# A Nanobody on Ribosomal Protein bS16, One Change at a Time

## The target and its site

The target is bS16, a protein of the small ribosomal subunit, here from Pseudomonadota; the chain shown may be one domain of it. The binder is a nanobody of 124 residues. Both chains are numbered sequentially from their first residue.

Target sequence: MVTIRLSRRGAKRAPFYQIVVTDSRARRDSGYIERIGFFNPVARGQETPLQIDLERVDHWLARGAATSDRVAQLVKQHRKQVAAAA

Starting nanobody: QVQLQESGGGLVQAGGSLRLSCAASGRTSILEAMGWFRQAPGKEREFVAAVRWKGGNTYYADSVKGRFTISRDNAKNTVFLQMNSLKPEDTAVYYCAGRPFDTNPESERFYAYWGKGTQVTVSS

Predicted complex (target, then binder):
Amino acid sequence: MVTIRLSRRGAKRAPFYQIVVTDSRARRDSGYIERIGFFNPVARGQETPLQIDLERVDHWLARGAATSDRVAQLVKQHRKQVAAAA
Amino acid sequence: QVQLQESGGGLVQAGGSLRLSCAASGRTSILEAMGWFRQAPGKEREFVAAVRWKGGNTYYADSVKGRFTISRDNAKNTVFLQMNSLKPEDTAVYYCAGRPFDTNPESERFYAYWGKGTQVTVSS
Repeated sequence: MVTIRLSRRGAKRAPFYQIVVTDSRARRDSGYIERIGFFNPVARGQETPLQIDLERVDHWLARGAATSDRVAQLVKQHRKQVAAAA
Repeated sequence: QVQLQESGGGLVQAGGSLRLSCAASGRTSILEAMGWFRQAPGKEREFVAAVRWKGGNTYYADSVKGRFTISRDNAKNTVFLQMNSLKPEDTAVYYCAGRPFDTNPESERFYAYWGKGTQVTVSS
């Protein structure tokens, strides 16, 4: 099953997440299909808190990919932000 | 967290040269590429140059190819932009940026860390 989820890359006290597309049946731990965004929950100053490639999200959702609950929330937030800026 | 600090901006006559520096500090191990963008008054920010950590590949906007060179000092997590044959059209605020992705470094979209910018002014 293909899933869009968060992959943690940050340190213990400095979380940083990549938003990744994975196949839950893949045997390799680093074997994600693609990286499609990032989420920095502690972003400040000149740091970008959230960026998602919504075209790639739509591509995978159309092919039956699942999203984790947190990714679903972030995608909804990002769509609203992009729509407001247009 | 990653902090980016630009230096080397200033006023220069057309045909002159400047060298910009950008020092990365903090949790720099998440960076996979760094680059330079610029924004002239009343215009959108545009890509100038980038370098990947892995492999050292460099990328340039067509408008600066042959005049600008990006390089890095691996030991200090510092990138440089050597700007030669400067034109008045190069006048802008130049921003250093870092990304946790090494793909498509010409795209502003996935740069997660930004400097505050340094002014470059090229007089005629």

The site combines greasy and charged features. Strands supply the target's Ala14, Phe16 and Gln18, then Arg35 to Phe38, then Gln51. Loops add Arg9, the stretch around Val42 to Thr48, and Asp53. In the starting model, the nanobody's CDR3 covers most of this surface, CDR1 reaches Arg9, Ala14 and Phe16, and framework residues touch the edge.

Structures and outcomes alike are computed from modelled interfaces; nothing here was measured at the bench. Each trial alters one binder residue in the working design, the best version so far, and is compared with it.

## Trial 1: D102K

Does D102K make this binder a better binder? Asp102, in CDR3, forms a salt bridge with the target's Arg35. The change puts a positive lysine in place of a negative aspartate.

Prediction: No, a worse one, so the working design stays as it is. The model finds no reliable placement for Lys102. A likely reason is charge: lysine cannot pair with Arg35 and would tend to repel it.

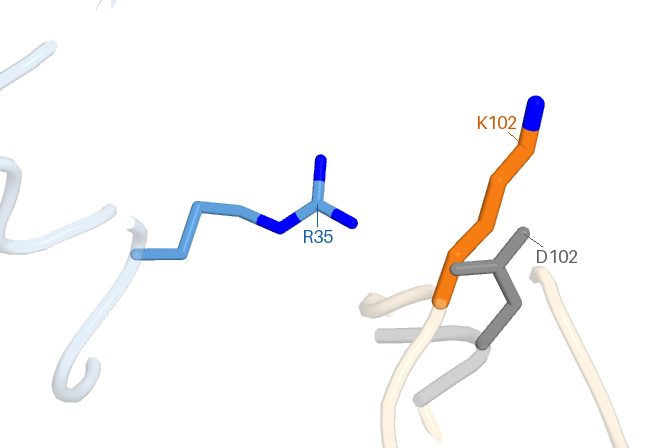
Close-up of D102K, with the old side chain in gray, the new one in orange and the target's Arg35 in blue. Only one of the repeated predictions is pictured each time, with dashes for its possible hydrogen bonds; a bond that most other predictions lack is treated as absent in the text.

## Trial 2: P100K

Is the P100K variant a stronger binder? Pro100, in CDR3, packs against the target's Phe16, while its backbone hydrogen-bonds to Gln18 and Arg35. Lysine is longer, flexible and charged.

Prediction: No, it is modelled as a weaker binder, and the change is dropped. Lys100 has no dependable position in the model. Perhaps a mobile positive chain is a poor substitute for a compact ring beside Phe16 and Arg35.

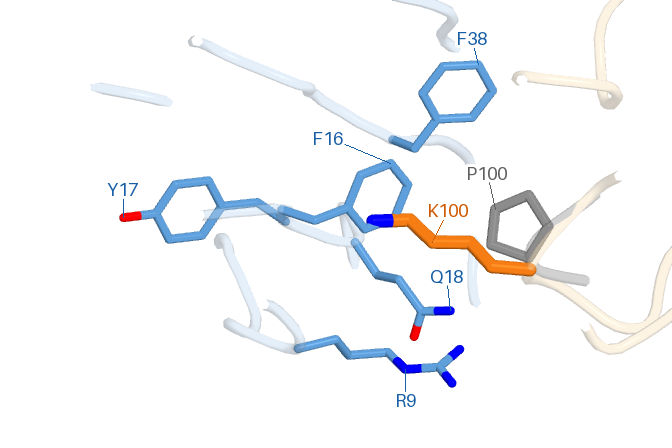
Close-up of P100K, the variant laid onto the earlier design's pose, with the target's Arg9, Phe16, Tyr17, Gln18 and Phe38.

## Trial 3: F110N

If it isn't too much trouble, could you let me know whether F110N is likely to hurt the interaction with the target? Phe110, in CDR3, lies against the target's Ile36, Gly37, Phe38, Gln51 and Asp53. Asparagine is smaller and polar.

Prediction: Yes, it likely hurts it, and the phenylalanine is kept. No trustworthy pose emerges for Asn110. The probable cost is the large greasy surface that the ring offered to Ile36 and Phe38.

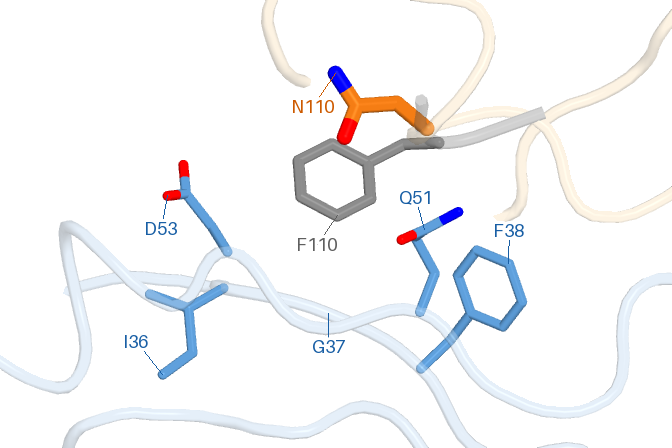
Close-up of F110N, with the target's Ile36, Gly37, Phe38, Gln51 and Asp53.

## Trial 4: F110Y

Is the F110Y variant a weaker or stronger partner for the target? The same Phe110 is changed again, with the same five target neighbours. Tyrosine keeps the aromatic ring and adds a hydroxyl group.

Prediction: Weaker, it appears, so phenylalanine remains in the working design. Tyr110 is not placed with confidence either. Since the ring is retained, the added polar group may be what this surface tolerates poorly.

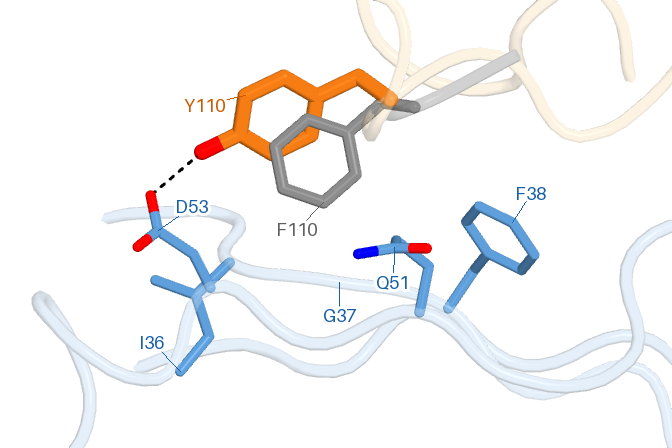
Close-up of F110Y, with the target's Ile36, Gly37, Phe38, Gln51 and Asp53.

## Trial 5: R27E

Does R27E make this binder a better binder? Arg27, in CDR1, packs against the target's Ala14, and its side chain hydrogen-bonds to that residue's backbone. Glutamate reverses the charge.

Prediction: Yes, it does, and Glu27 joins the working design. It still packs against Ala14, but the hydrogen bond is gone, and the binder's Phe101 loses its contact with the target's Phe38. The listed contacts therefore don't explain the gain. Charge might: Ala14 follows Lys12 and Arg13 in the target's sequence, a setting that could favor a negative side chain.

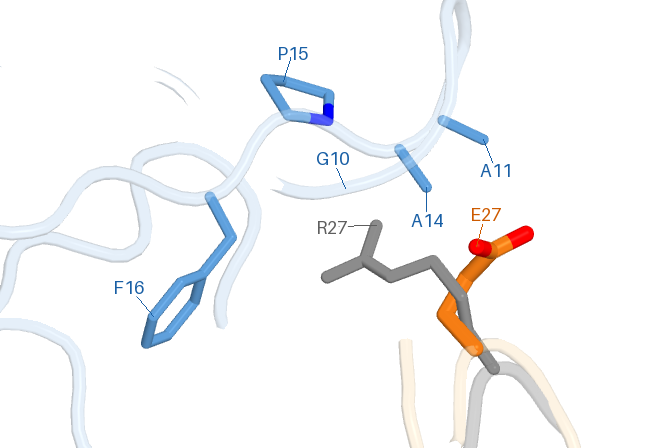
Close-up of R27E, with the target's Gly10, Ala11, Ala14, Pro15 and Phe16.

## Trial 6: P100L

Is the P100L variant a stronger binder? In the updated working design, Pro100 packs against the target's Phe16 and Phe38, and its backbone hydrogen-bonds to Gln18. Leucine is greasy too, but has no ring tying it to the backbone.

Prediction: No, it is expected to be a far weaker binder, and proline stays. Leu100 receives no reliable pose. Greasiness alone seems insufficient here; proline's rigidity may help hold the loop in place.

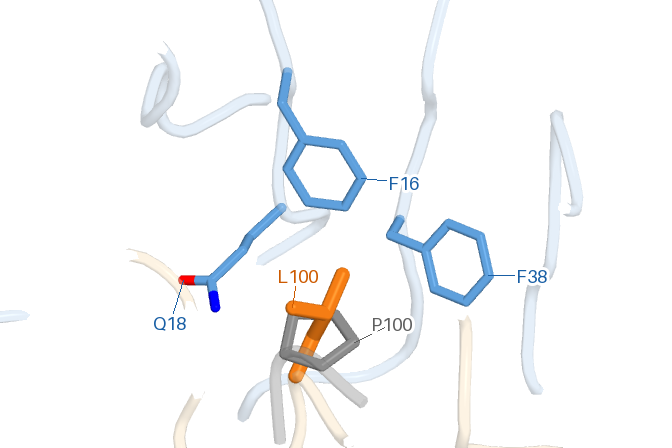
Close-up of P100L, with the target's Phe16, Gln18 and Phe38.

## Trial 7: Y113I

If it isn't too much trouble, could you let me know whether Y113I is likely to hurt the interaction with the target? Tyr113, near the end of CDR3, packs against the target's Glu47. Isoleucine is smaller and lacks both ring and hydroxyl.

Prediction: No, it should actually help, and Ile113 is carried forward. It packs against Gln46 as well as Glu47, and the binder's Gln1 gains a contact with the target's Arg44. This slightly wider contact may contribute to the gain.

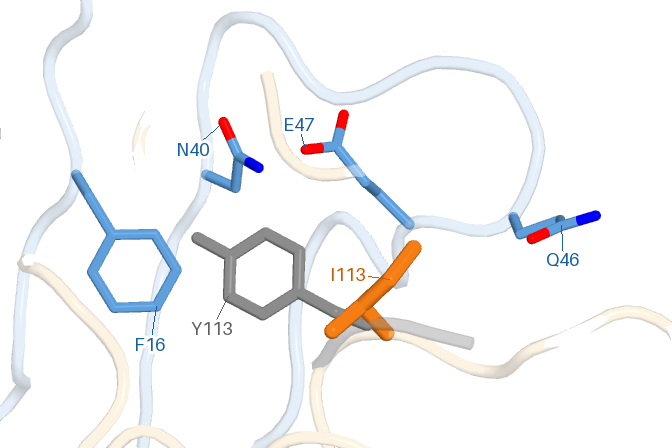
Close-up of Y113I, with the target's Phe16, Asn40, Gln46 and Glu47.

## Trial 8: A112P

Is the A112P variant a weaker or stronger partner for the target? Ala112, in CDR3, packs against the target's Phe16 and Phe38 and shares a backbone-to-backbone hydrogen bond with Thr48. Proline would put a ring into that stretch of backbone.

Prediction: Far weaker, it appears, so alanine is kept. The model cannot place Pro112 convincingly. Proline has no backbone N–H and restricts the chain's shape, which could well upset the pairing with Thr48.

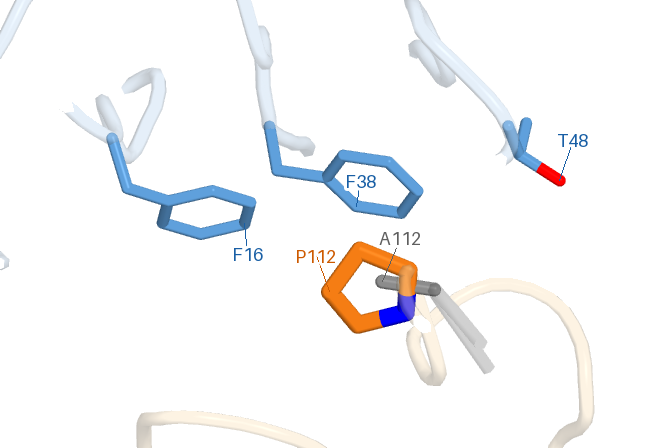
Close-up of A112P, with the target's Phe16, Phe38 and Thr48.

## Trial 9: F101I

Does F101I make this binder a better binder? Phe101, in CDR3, packs against the target's Arg35 and Gly37. Isoleucine stays greasy but gives up the aromatic ring.

Prediction: No, a worse one, and the working design is unchanged. Ile101 touches the same two residues, and the binder's Glu32 even gains a hydrogen bond to the target's Gln18. The loss may reflect the missing flat ring, though the contact list alone doesn't show it.

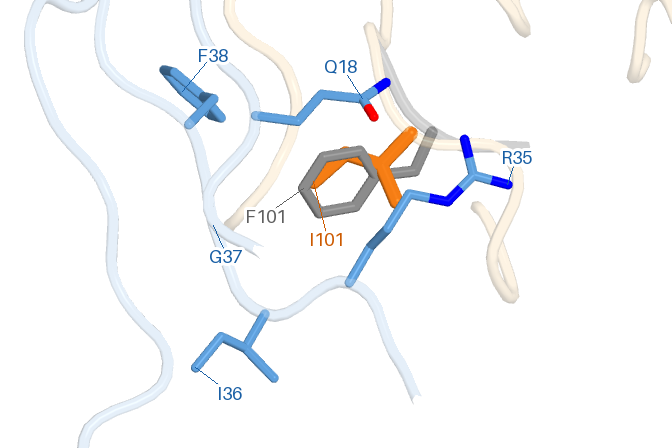
Close-up of F101I, with the target's Gln18, Arg35, Ile36, Gly37 and Phe38.

## Trial 10: E32S

Is the E32S variant a stronger binder? Glu32, in CDR1, forms a salt bridge with the target's Arg35. Serine is short and uncharged.

Prediction: No, it is computed to be a much weaker binder, and glutamate stays. Ser32 keeps no lasting contact with the target. The simplest inference is that serine has no charge with which to replace the salt bridge.

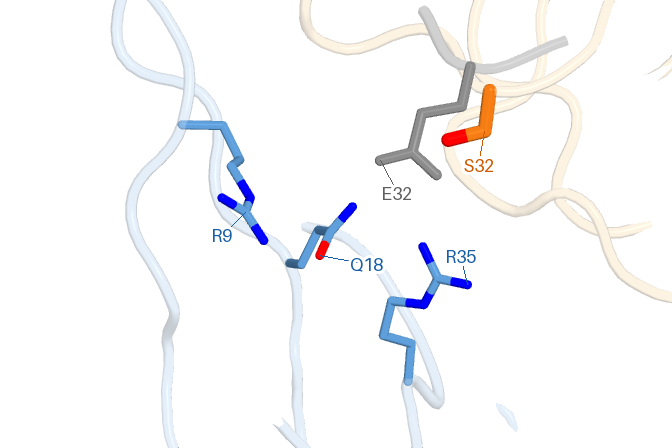
Close-up of E32S, with the target's Arg9, Gln18 and Arg35.

## Trial 11: F110I

If it isn't too much trouble, could you let me know whether F110I is likely to hurt the interaction with the target? In the current working design, Phe110 packs against the target's Ile36, Gly37, Phe38, Gln51, Ile52 and Asp53, and its backbone hydrogen-bonds to Gln51. Isoleucine is greasy but not aromatic.

Prediction: Yes, it likely hurts it badly, and the change is set aside. Ile110 has no well-supported placement. Greasy character without the ring's breadth does not appear to be enough.

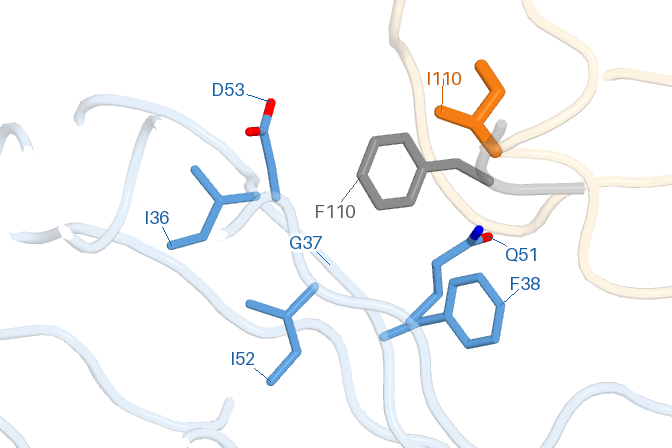
Close-up of F110I, the variant laid onto the earlier design's pose, with the target's Ile36, Gly37, Phe38, Gln51, Ile52 and Asp53.

## Trial 12: F110S

Is the F110S variant a weaker or stronger partner for the target? Phe110 starts from the same contacts as in the previous trial. Serine is both small and polar.

Prediction: Much weaker, it appears, so phenylalanine remains. Ser110 is left without a confident pose. It probably offers too little greasy surface to cover Ile36, Phe38 and Ile52.

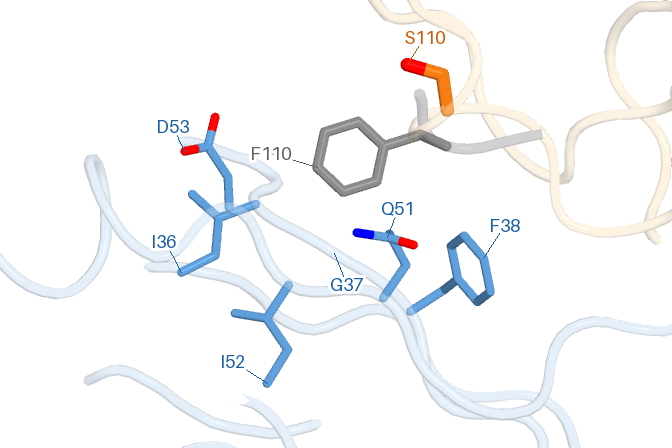
Close-up of F110S, with the target's Ile36, Gly37, Phe38, Gln51, Ile52 and Asp53.

## Trial 13: Y111I

Does Y111I make this binder a better binder? Tyr111, in CDR3, only grazes the target's Phe38 and Thr48. Isoleucine removes the ring and its hydroxyl.

Prediction: Yes, it does, and Ile111 enters the working design. Its backbone now hydrogen-bonds to Thr48, and the binder's Phe101 packs against Phe38. On the other side of the ledger, Asp102 loses its salt bridge with Arg35. The new contacts may outweigh that loss, but the contact list can't settle the matter.

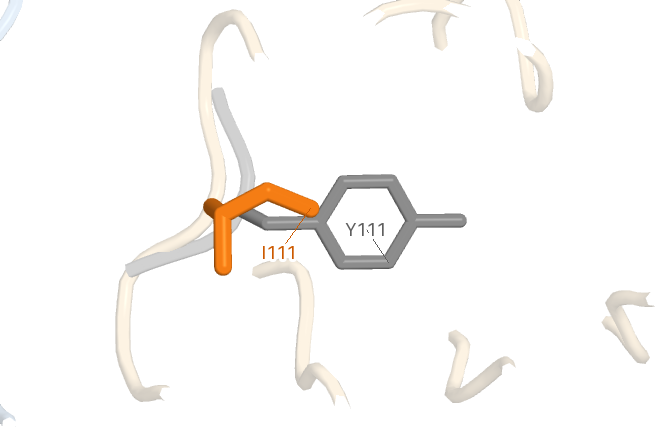
Close-up of Y111I, where no target residue is close enough to be drawn.

## Trial 14: I111L

Is the I111L variant a stronger binder? Ile111 hydrogen-bonds to the target's Thr48 through its backbone. Leucine has the same size and similar greasiness, but branches at a different point.

Prediction: No, it is modelled as a far weaker binder, and isoleucine stays. The whole pose shifts, and Leu111 holds no stable contact with the target. So large a drop from so mild a change is not explained by size or polarity.

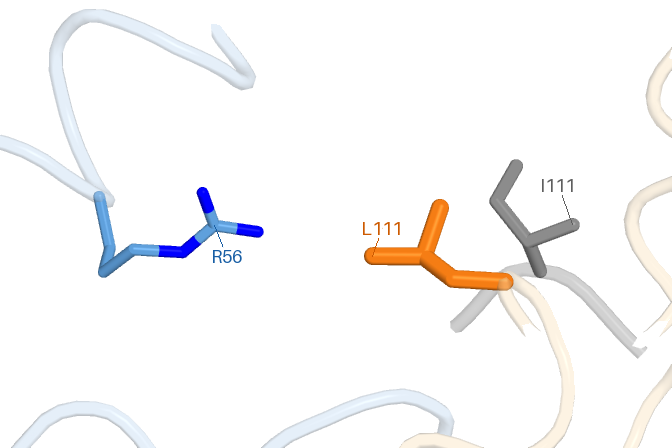
Close-up of I111L, the old binder laid onto the new pose, with the target's Arg56.

## Trial 15: I30L

If it isn't too much trouble, could you let me know whether I30L is likely to hurt the interaction with the target? Ile30, in CDR1, packs against the target's Arg9 and Phe16. Leucine again alters the branching while keeping the size.

Prediction: Yes, it likely hurts it, and Ile30 is retained. Leu30 touches the same two residues, while the binder's Gln1 loses its contact with Arg44. That small loss hardly accounts for the result.

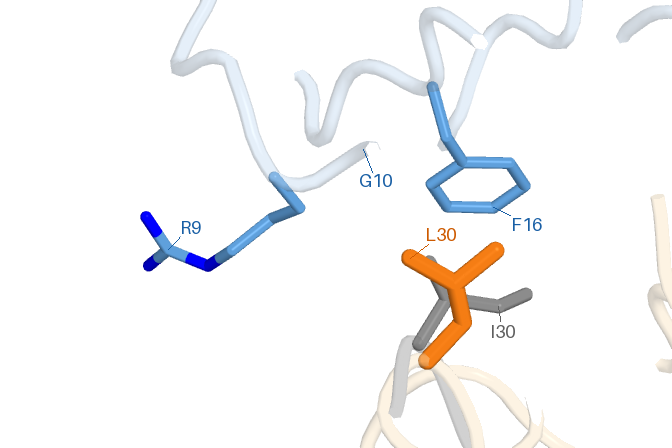
Close-up of I30L, with the target's Arg9, Gly10 and Phe16.

## Trial 16: A112Y

Is the A112Y variant a weaker or stronger partner for the target? Ala112 packs against the target's Phe16 and Phe38 and pairs with Thr48, backbone to backbone. Tyrosine adds a large ring and a hydroxyl.

Prediction: Weaker, it appears, so alanine stays. Yet Tyr112 gains contacts with Glu47 and Thr48 and hydrogen bonds to Asn40 and Glu47, and keeps the Thr48 pairing. Meanwhile, the binder's Trp114 loses its backbone pairing with Gln46. The added bulk may disturb that neighbouring stretch.

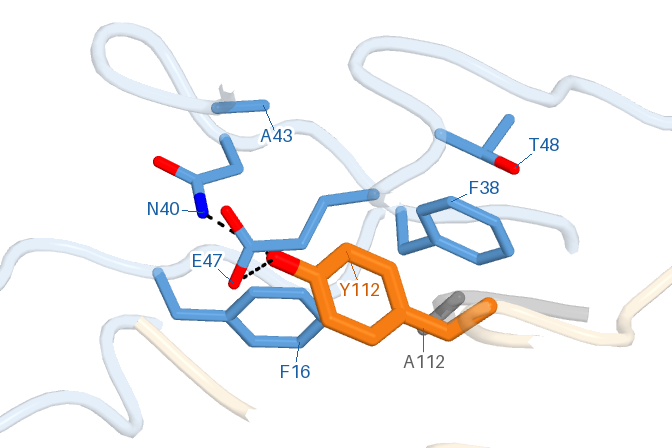
Close-up of A112Y, with the target's Phe16, Phe38, Asn40, Ala43, Glu47 and Thr48.

## Trial 17: F110A

Does F110A make this binder a better binder? Phe110 packs against the target's Ile36, Gly37, Phe38, Gln51, Ile52 and Asp53. Alanine keeps only a small greasy stub.

Prediction: No, a much worse one, and phenylalanine is kept. The pose shifts, Ala110 has no steady contact, and the binder's Arg109 no longer packs against Asp53. The likely cause is the loss of the ring's broad surface.

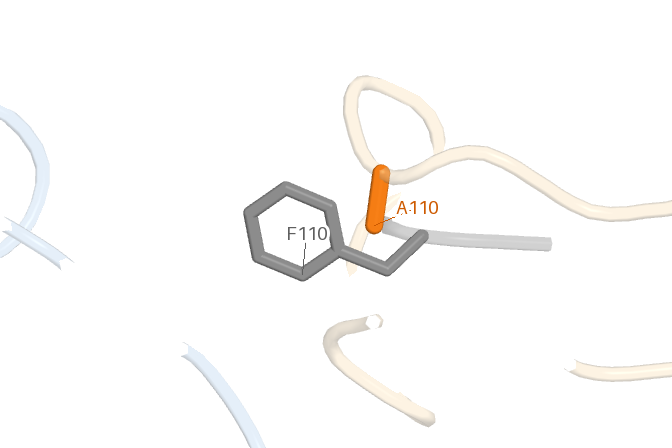
Close-up of F110A, the old binder laid onto the new pose, where no target residue is close enough to be drawn.

## The best design

The best design carries R27E, Y113I and Y111I. It is predicted to be far better than the starting nanobody, with moderate confidence in its modelled interface.

Best design: QVQLQESGGGLVQAGGSLRLSCAASGETSILEAMGWFRQAPGKEREFVAAVRWKGGNTYYADSVKGRFTISRDNAKNTVFLQMNSLKPEDTAVYYCAGRPFDTNPESERFIAIWGKGTQVTVSS

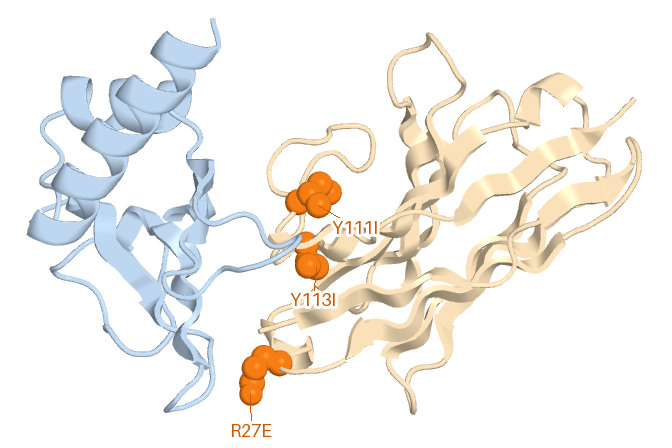
The whole final complex, with the target in pale blue, the binder in pale orange and the side chains that differ from the start as orange spheres.

## What this target wants from a binder

The predictions favor a broad aromatic anchor at Phe110, set against the target's Ile36, Phe38 and Ile52. Asn, Ser, Ala, Ile and Tyr all fare worse there, so neither a ring nor greasiness suffices alone. Phe101 also favors its ring over isoleucine, and Pro100 is preferred to both lysine and leucine beside Phe16.

Near the target's Arg35, negative charge is favored. Glu32 keeps its salt bridge, and serine there is costly. Lysine at 102 is disfavored, although the best design no longer shows Asp102's own salt bridge. Glutamate at 27 is preferred to arginine, for reasons the contacts leave open.

Along the target's Gln46 to Thr48, the predictions favor isoleucine at 111 and 113 and a small alanine at 112, where the backbone pairs with Thr48. Both proline and bulky tyrosine do worse at 112. Shape matters too: leucine is disfavored at 30 and 111, even though it closely resembles isoleucine.

What to avoid, then, is positive charge facing Arg35, polar or undersized replacements for Phe110, and the assumption that more contacts mean a better design: Tyr112 gains several and is still predicted to be worse.